User: A phenylalanine in a loop of bacterial dCMP deaminase sits among the side chains of a 63-residue minibinder.

The deaminase is the target: MAEDHRWLRAAVELSRQCPPAREAFSVGAIVVDAHGRELSSGYSRETDEKVHAEESALSKLDRSNPALRGATMYSSMEPCSTRKSRPRSCTQLILDAGIPRVVFALREPPIFVDCEGAERLASAGVTVVELTELADAVRTINQL

The binder starts as: DEALAELVRRRLNSDDEARARRIAKYLAQGNIYGIIQEYNQLTPSQQKALSKLAKELRPDLGD

A model of the two together, with the target as the first chain:
Amino acid sequence: MAEDHRWLRAAVELSRQCPPAREAFSVGAIVVDAHGRELSSGYSRETDEKVHAEESALSKLDRSNPALRGATMYSSMEPCSTRKSRPRSCTQLILDAGIPRVVFALREPPIFVDCEGAERLASAGVTVVELTELADAVRTINQL
Amino acid sequence: DEALAELVRRRLNSDDEARARRIAKYLAQGNIYGIIQEYNQLTPSQQKALSKLAKELRPDLGD
């Protein structure tokens, strides 16, 4: 709980690095192993105009790394369950990586897409934790 | 575009012409933040209507 708040706050602060965009949210993500060691981080639009934070963090990791099976992904916002610009959603990328635990601060607003990331992760056996104490910071960063 | 503003007004069943024009502008611009700001001030039924309209007209937003 205290460690989850610390890492999720770090992911929220990382989201401040996102290049400005009118058409997309600003998200930060950090992957942490079972021993509390950061494996990778990423943020929206870090490497190109379309990359999501979770996607960027995962792209820096060897998918065969056994540490992923005990890892937690901290994302400032609920991982997407639908992508038009990519073959796989961030929810699917997390599942494919074998990451058993996800912590986020704010659900994706349901206006533009169906917001089923948390539900799909949970259905697949992933532990999903929503820490709403940090949701207002995420709203402020995203002008929500 | 006046046509888009009228479509928004009709779909939201709204008398607020100024908001309908702003939403139409934000939709044309792809400005999700503007759309969300207006969305948060709508009734639940108007929110559902706007979400449906945005998904129909701009399926690329929020991607």

How are edits to the binder judged?

Advisor: Each trial is compared with the parent, the best design so far. All structures and outcomes here are computed predictions, not measurements.

User: The binder's Ile32, in helix 3, shares a backbone hydrogen bond with target Arg22 and touches Glu23, Ala24, Phe25 and that loop phenylalanine, Phe112. Binder loop residue Leu61 also meets Glu23 and Phe112. Should I32E with L61M bind worse than the parent?

Advisor: Yes, far worse by prediction, with no reliable placement on the target. Burying a carboxylate against aromatic rings is probably costly, though neither edit is tested alone.

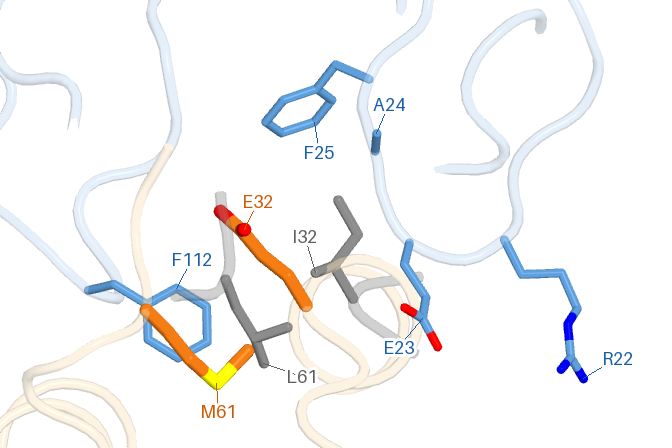
I32E and L61M (old side chains gray, new orange) near target Phe25 and Phe112 (blue). Each close-up shows one of several predicted models, with close polar atoms joined by dashes; the description keeps to bonds found in a majority of the models.

User: Binder Tyr39, in helix 3, leans on target Ile111. Is Y39R together with I32E and L61M bad news?

Advisor: Yes, predicted binding is far weaker, again without a trustworthy pose. Adding arginine does not rescue the pair.

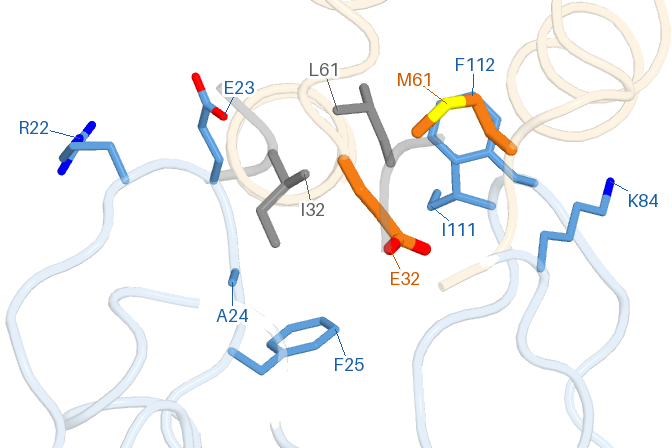
I32E and L61M with target Phe25, Ile111 and Phe112.

User: Binder Ile36, in helix 3, touches target Phe25, Ile111, Phe112 and Leu144. Binder Lys55, in helix 4, lies against target Phe112 and Val113 and salt-bridges Asp114. Are I32V, I36T and K55R together favourable or unfavourable?

Advisor: Strongly favourable in the prediction, and this becomes the parent. Arg55 keeps lysine's contacts and adds hydrogen bonds to the target backbone from Pro110 through Val113, plausibly because its guanidinium can reach several carbonyls. The smaller Val32 and Thr36 leave Phe112 but stay against Phe25. No single edit can take the credit.

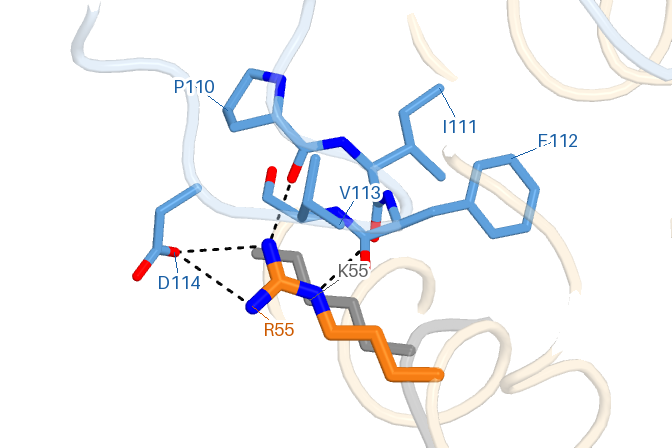
K55R beside target Pro110 through Asp114.

User: In helix 3, binder Gln37 now hydrogen-bonds to target Gln143's backbone and touches Leu144, while binder Tyr39 meets target Pro109 and Ile111. What do Q37M and Y39M do to engagement?

Advisor: Much weaker engagement is predicted, with no dependable pose. Methionine replaces neither the amide's hydrogen bonding nor the ring's broad surface, and either loss could matter.

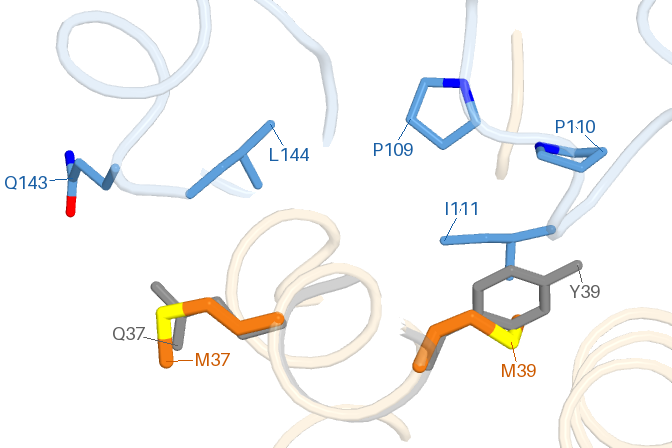
Q37M and Y39M near target Pro109, Ile111, Gln143 and Leu144.

User: Binder Tyr33, in helix 3, hydrogen-bonds to the target backbone at Ala21 and Ala24 and contacts Arg22, Phe25 and Asn142. Characterise the outcome of Y33W with L61V.

Advisor: Predicted binding is impaired. Trp33 gains a backbone bond with target Arg22 but loses the Ala21 bond and contact with Phe25 and Asn142. Val61 still reaches target Phe112 but leaves Glu23. The larger ring may fit poorly, or valine may be too short.

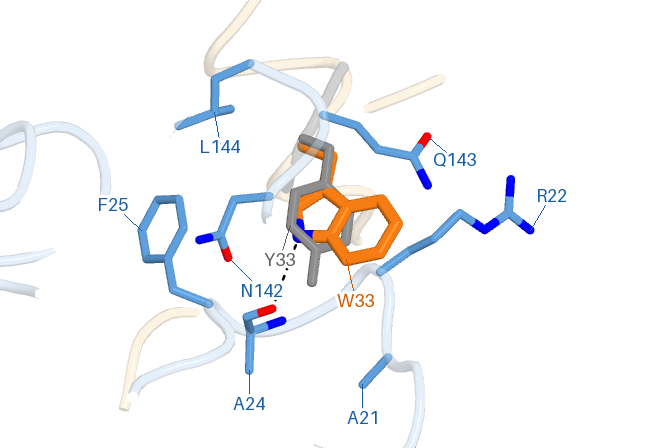
Y33W among target Ala21, Arg22, Ala24 and Phe25.

User: Binder loop residue Arg58 grazes target Glu23 and Phe112. Binder Leu61 rests on both, its backbone bonded to target Lys84. How do R58M and L61D affect the favourability of binding?

Advisor: It drops sharply in the prediction, and the binder's position becomes uncertain. Aspartate may be repelled by Glu23 and would cover Phe112 poorly, though R58M could contribute.

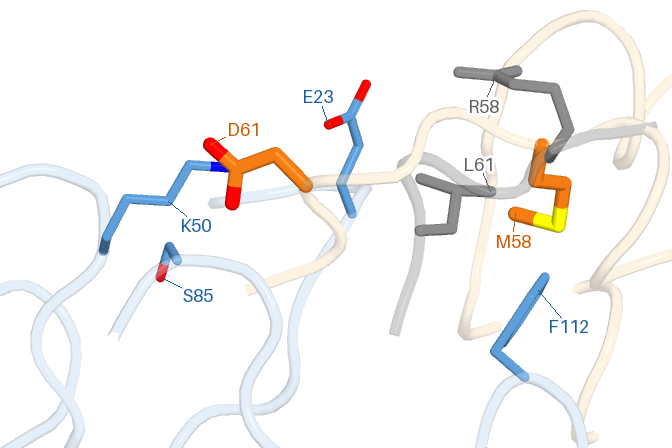
L61D and R58M, laid onto the parent's pose, near target Glu23 and Phe112.

User: Binder Ile35, in helix 3, touches target Ile111 and Phe112, in the loop that binder Arg55 bonds to. Should I35R with R55H bind worse than the parent?

Advisor: Yes, it is expected to bind far worse, and no convincing pose emerges. Histidine probably cannot span arginine's hydrogen bonds, while Arg35 brings charge to a nonpolar patch.

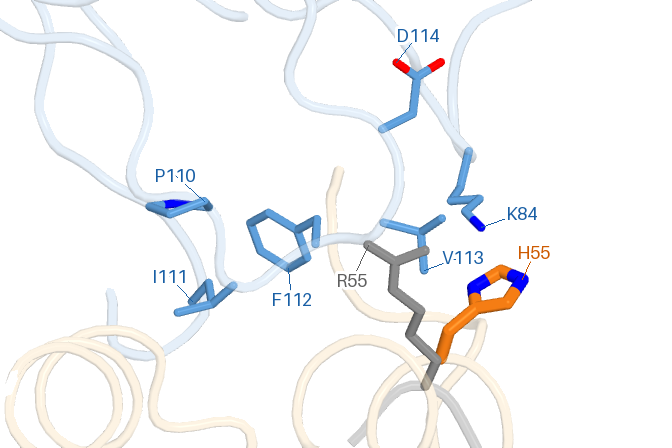
R55H beside target Pro110 through Asp114.

User: Binder Thr36 meets target Phe25, Ile111 and Leu144, between the binder's Ile35 and Gln37. Are I35F, T36L and Q37W bad news?

Advisor: Yes, very bad news for predicted binding, with no credible placement. All three side chains grow, which may crowd helix 3 off the target.

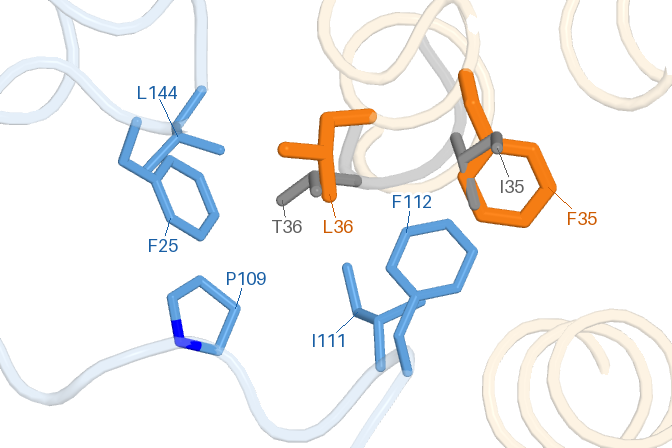
T36L and I35F near target Phe25, Ile111, Phe112 and Leu144.

User: Y33L and Q37R replace binder side chains bonded to the target backbone, at Ala21 and Ala24 and at Gln143 respectively. Favourable or unfavourable?

Advisor: Favourable by prediction, and both are carried forward. Leu33 gives up tyrosine's bonds, stays against target Arg22 and Phe25, and gains a backbone bond with Arg22. Arg37 keeps the Gln143 bond and lies along both Gln143 and Leu144. A closer fit at either position could explain the gain.

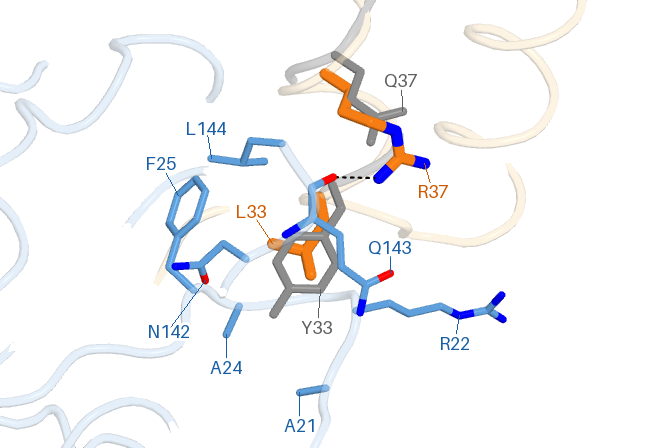
Y33L and Q37R with target Arg22, Phe25, Gln143 and Leu144.

User: Binder loop residue Asn31 touches target Arg22, while binder Leu57, in helix 4, has no lasting target contact. What do N31D and L57V do to engagement?

Advisor: Little change is predicted, so the parent stays. Asp31 touches Arg22 without forming a salt bridge, and Val57 remains off the interface.

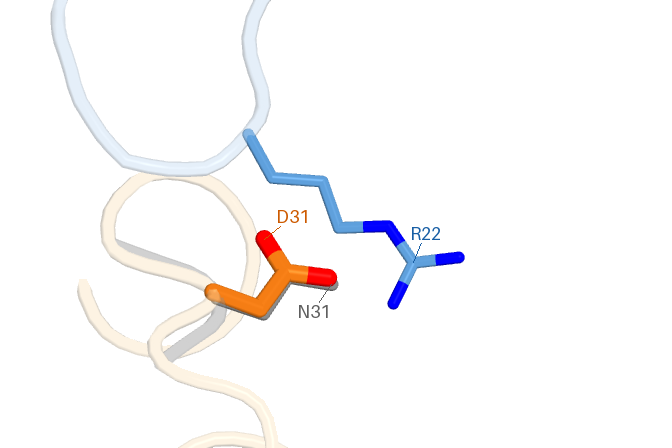
N31D beside target Arg22.

User: The binder's terminal Asp1 and its Glu17, in helix 2, make no consistent target contact, while Ile35 meets target Ile111 and Phe112. Characterise the outcome of D1S, E17P and I35V.

Advisor: Predicted binding improves, giving a new parent. Val35 keeps only Phe112, which binder Leu27 in helix 2 now also reaches. The smaller side chain may let that ring settle closer, but the contacts cannot reveal what the other edits contribute.

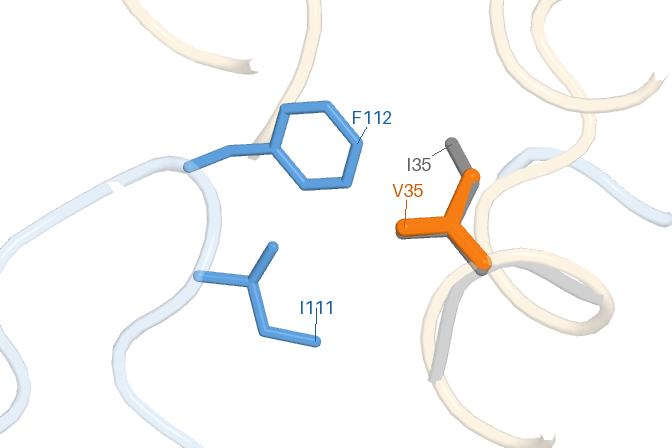
I35V beside target Ile111 and Phe112.

User: Binder Ala54, in helix 4, touches target Phe112, and binder Asn31 still meets target Arg22. How do N31S and A54T affect the favourability of binding?

Advisor: It goes down in the prediction. Ser31 keeps Arg22 and Thr54 adds target Ile111, but binder Leu27 loses Phe112. Threonine's branch may disturb the fit around that ring, although its effect is not isolated.

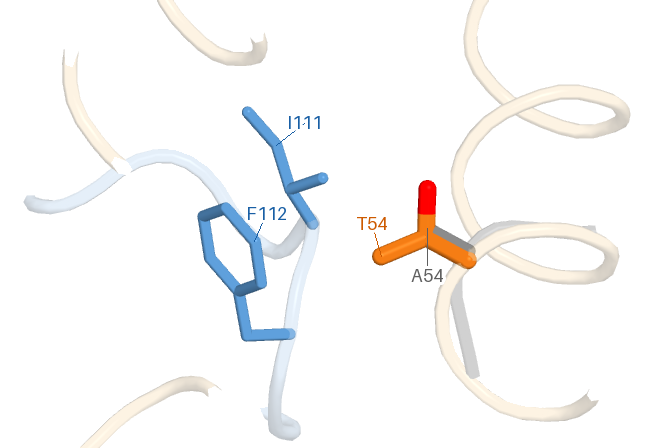
A54T beside target Ile111 and Phe112.

User: Binder Arg55 bonds to the target backbone at Pro110, Ile111 and Val113 and pairs with Asp114, while binder Arg58 brushes target Phe112. Should R55Y with R58K bind worse than the parent?

Advisor: Yes, far worse as modelled. Tyr55 only skims target Lys84, and Lys58 has no persistent contact. Losing Arg55's hydrogen bonds and salt bridge is the likeliest cause.

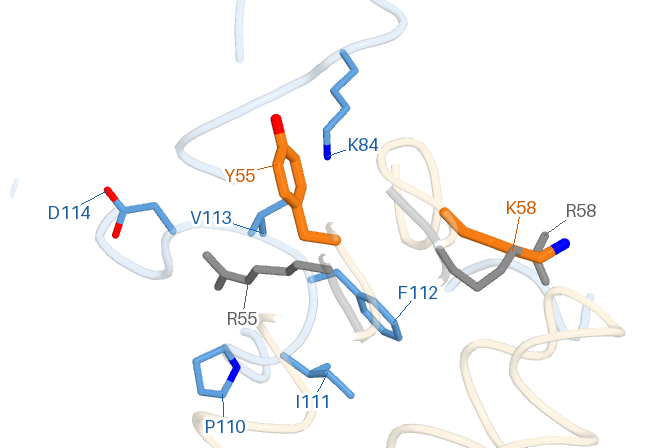
R55Y and R58K near target Lys84 and Pro110 through Asp114.

User: Binder Leu61 touches target Phe112 and bonds to Lys84, while its loop neighbour Gly62 lightly contacts those and target Val113. Are L61F and G62P bad news?

Advisor: Yes, predicted binding weakens. Phe61 keeps Phe112, and Pro62 takes over a backbone bond with Lys84 and meets Val113. Binder Asp63 swaps its salt bridge from target Arg83 to Lys50 and loses its Lys84 bond, suggesting that a bulkier, stiffer tail sits less well.

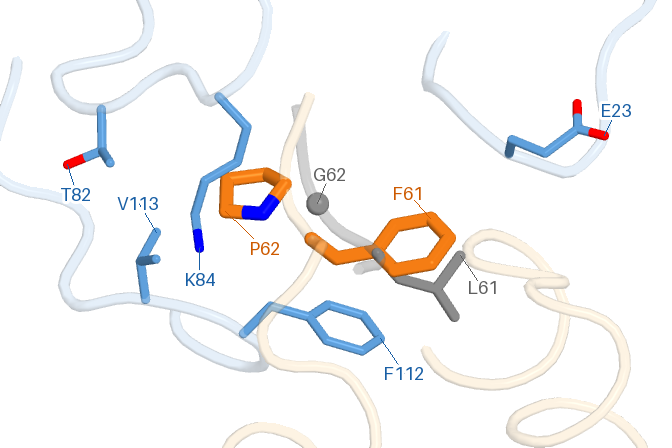
G62P and L61F near target Lys84, Phe112 and Val113.

User: The binder's terminal Asp63 salt-bridges target Arg83 and hydrogen-bonds with His52, Lys84 and Ser85. Binder Arg37 and Leu61 hold target Gln143 and Lys84 respectively. Are R37K, L61E and D63Y favourable or unfavourable?

Advisor: Strongly unfavourable by prediction. Lys37 keeps only target Leu144, Glu61 keeps only Phe112, and Tyr63 merely brushes target Thr82 and Val113. Polar bonds vanish at every edited position, so the blame may be shared.

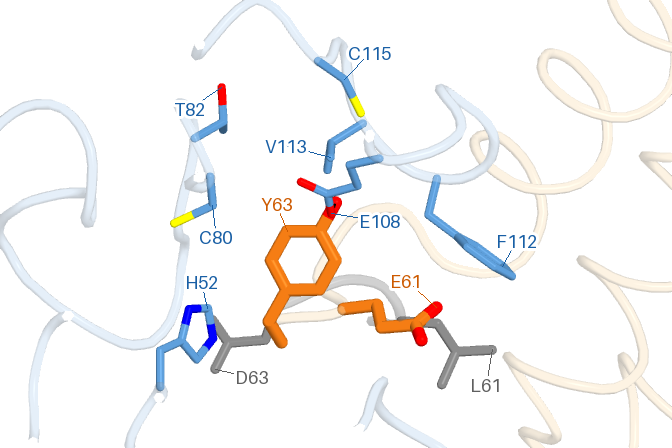
D63Y and L61E near target His52, Thr82, Phe112 and Val113.

User: Binder Val35 rests against target Phe112, and binder Asp63 holds that same polar network. What do V35L and D63Q do to engagement?

Advisor: Much weaker engagement is expected. Gln63 bonds to target Thr82's backbone and touches Arg83 and Lys84, but aspartate's network is gone. Leu35 keeps Phe112, while binder Leu27 loses it and binder Thr36 loses target Ile111. Lost charge and added bulk are both plausible causes.

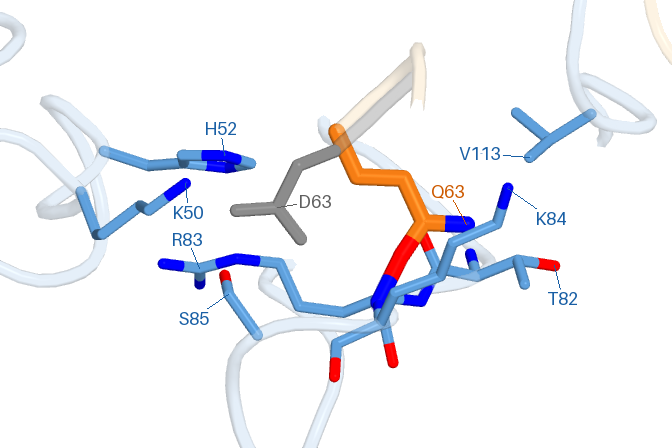
D63Q among target His52 and Thr82 through Ser85.

User: Which design comes out best?

Advisor: The one carrying D1S, E17P, I32V, Y33L, I35V, I36T, Q37R and K55R. It has a confidently modelled interface and is predicted to bind far better than the start.

Its sequence is: SEALAELVRRRLNSDDPARARRIAKYLAQGNVLGVTREYNQLTPSQQKALSKLARELRPDLGD

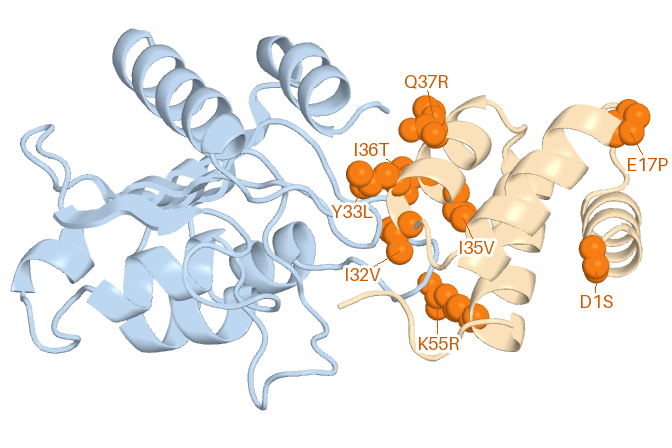
The final complex, with the target pale blue, the binder pale orange and side chains that differ from the start as orange spheres.

User: What does this target want from a binder?

Advisor: The predictions favour compact side chains against the target's nonpolar Phe25, Ile111 and Phe112: binder Val32, Leu33, Val35, Thr36 and Ala54, flanked by Leu27, Tyr39 and Leu61. Around these, they favour polar groups that reach exposed target backbone: arginine at binder position 55 for the loop leading to target Asp114, arginine at 37 for target Gln143, and aspartate at 63 for target Arg83 through Ser85.

Because the edits come in groups, each preference is an inference. The predictions argue against charge at binder positions 32, 35 and 61, extra bulk at 33, 35, 36 and 54, and giving up the binder's Arg55 or Asp63.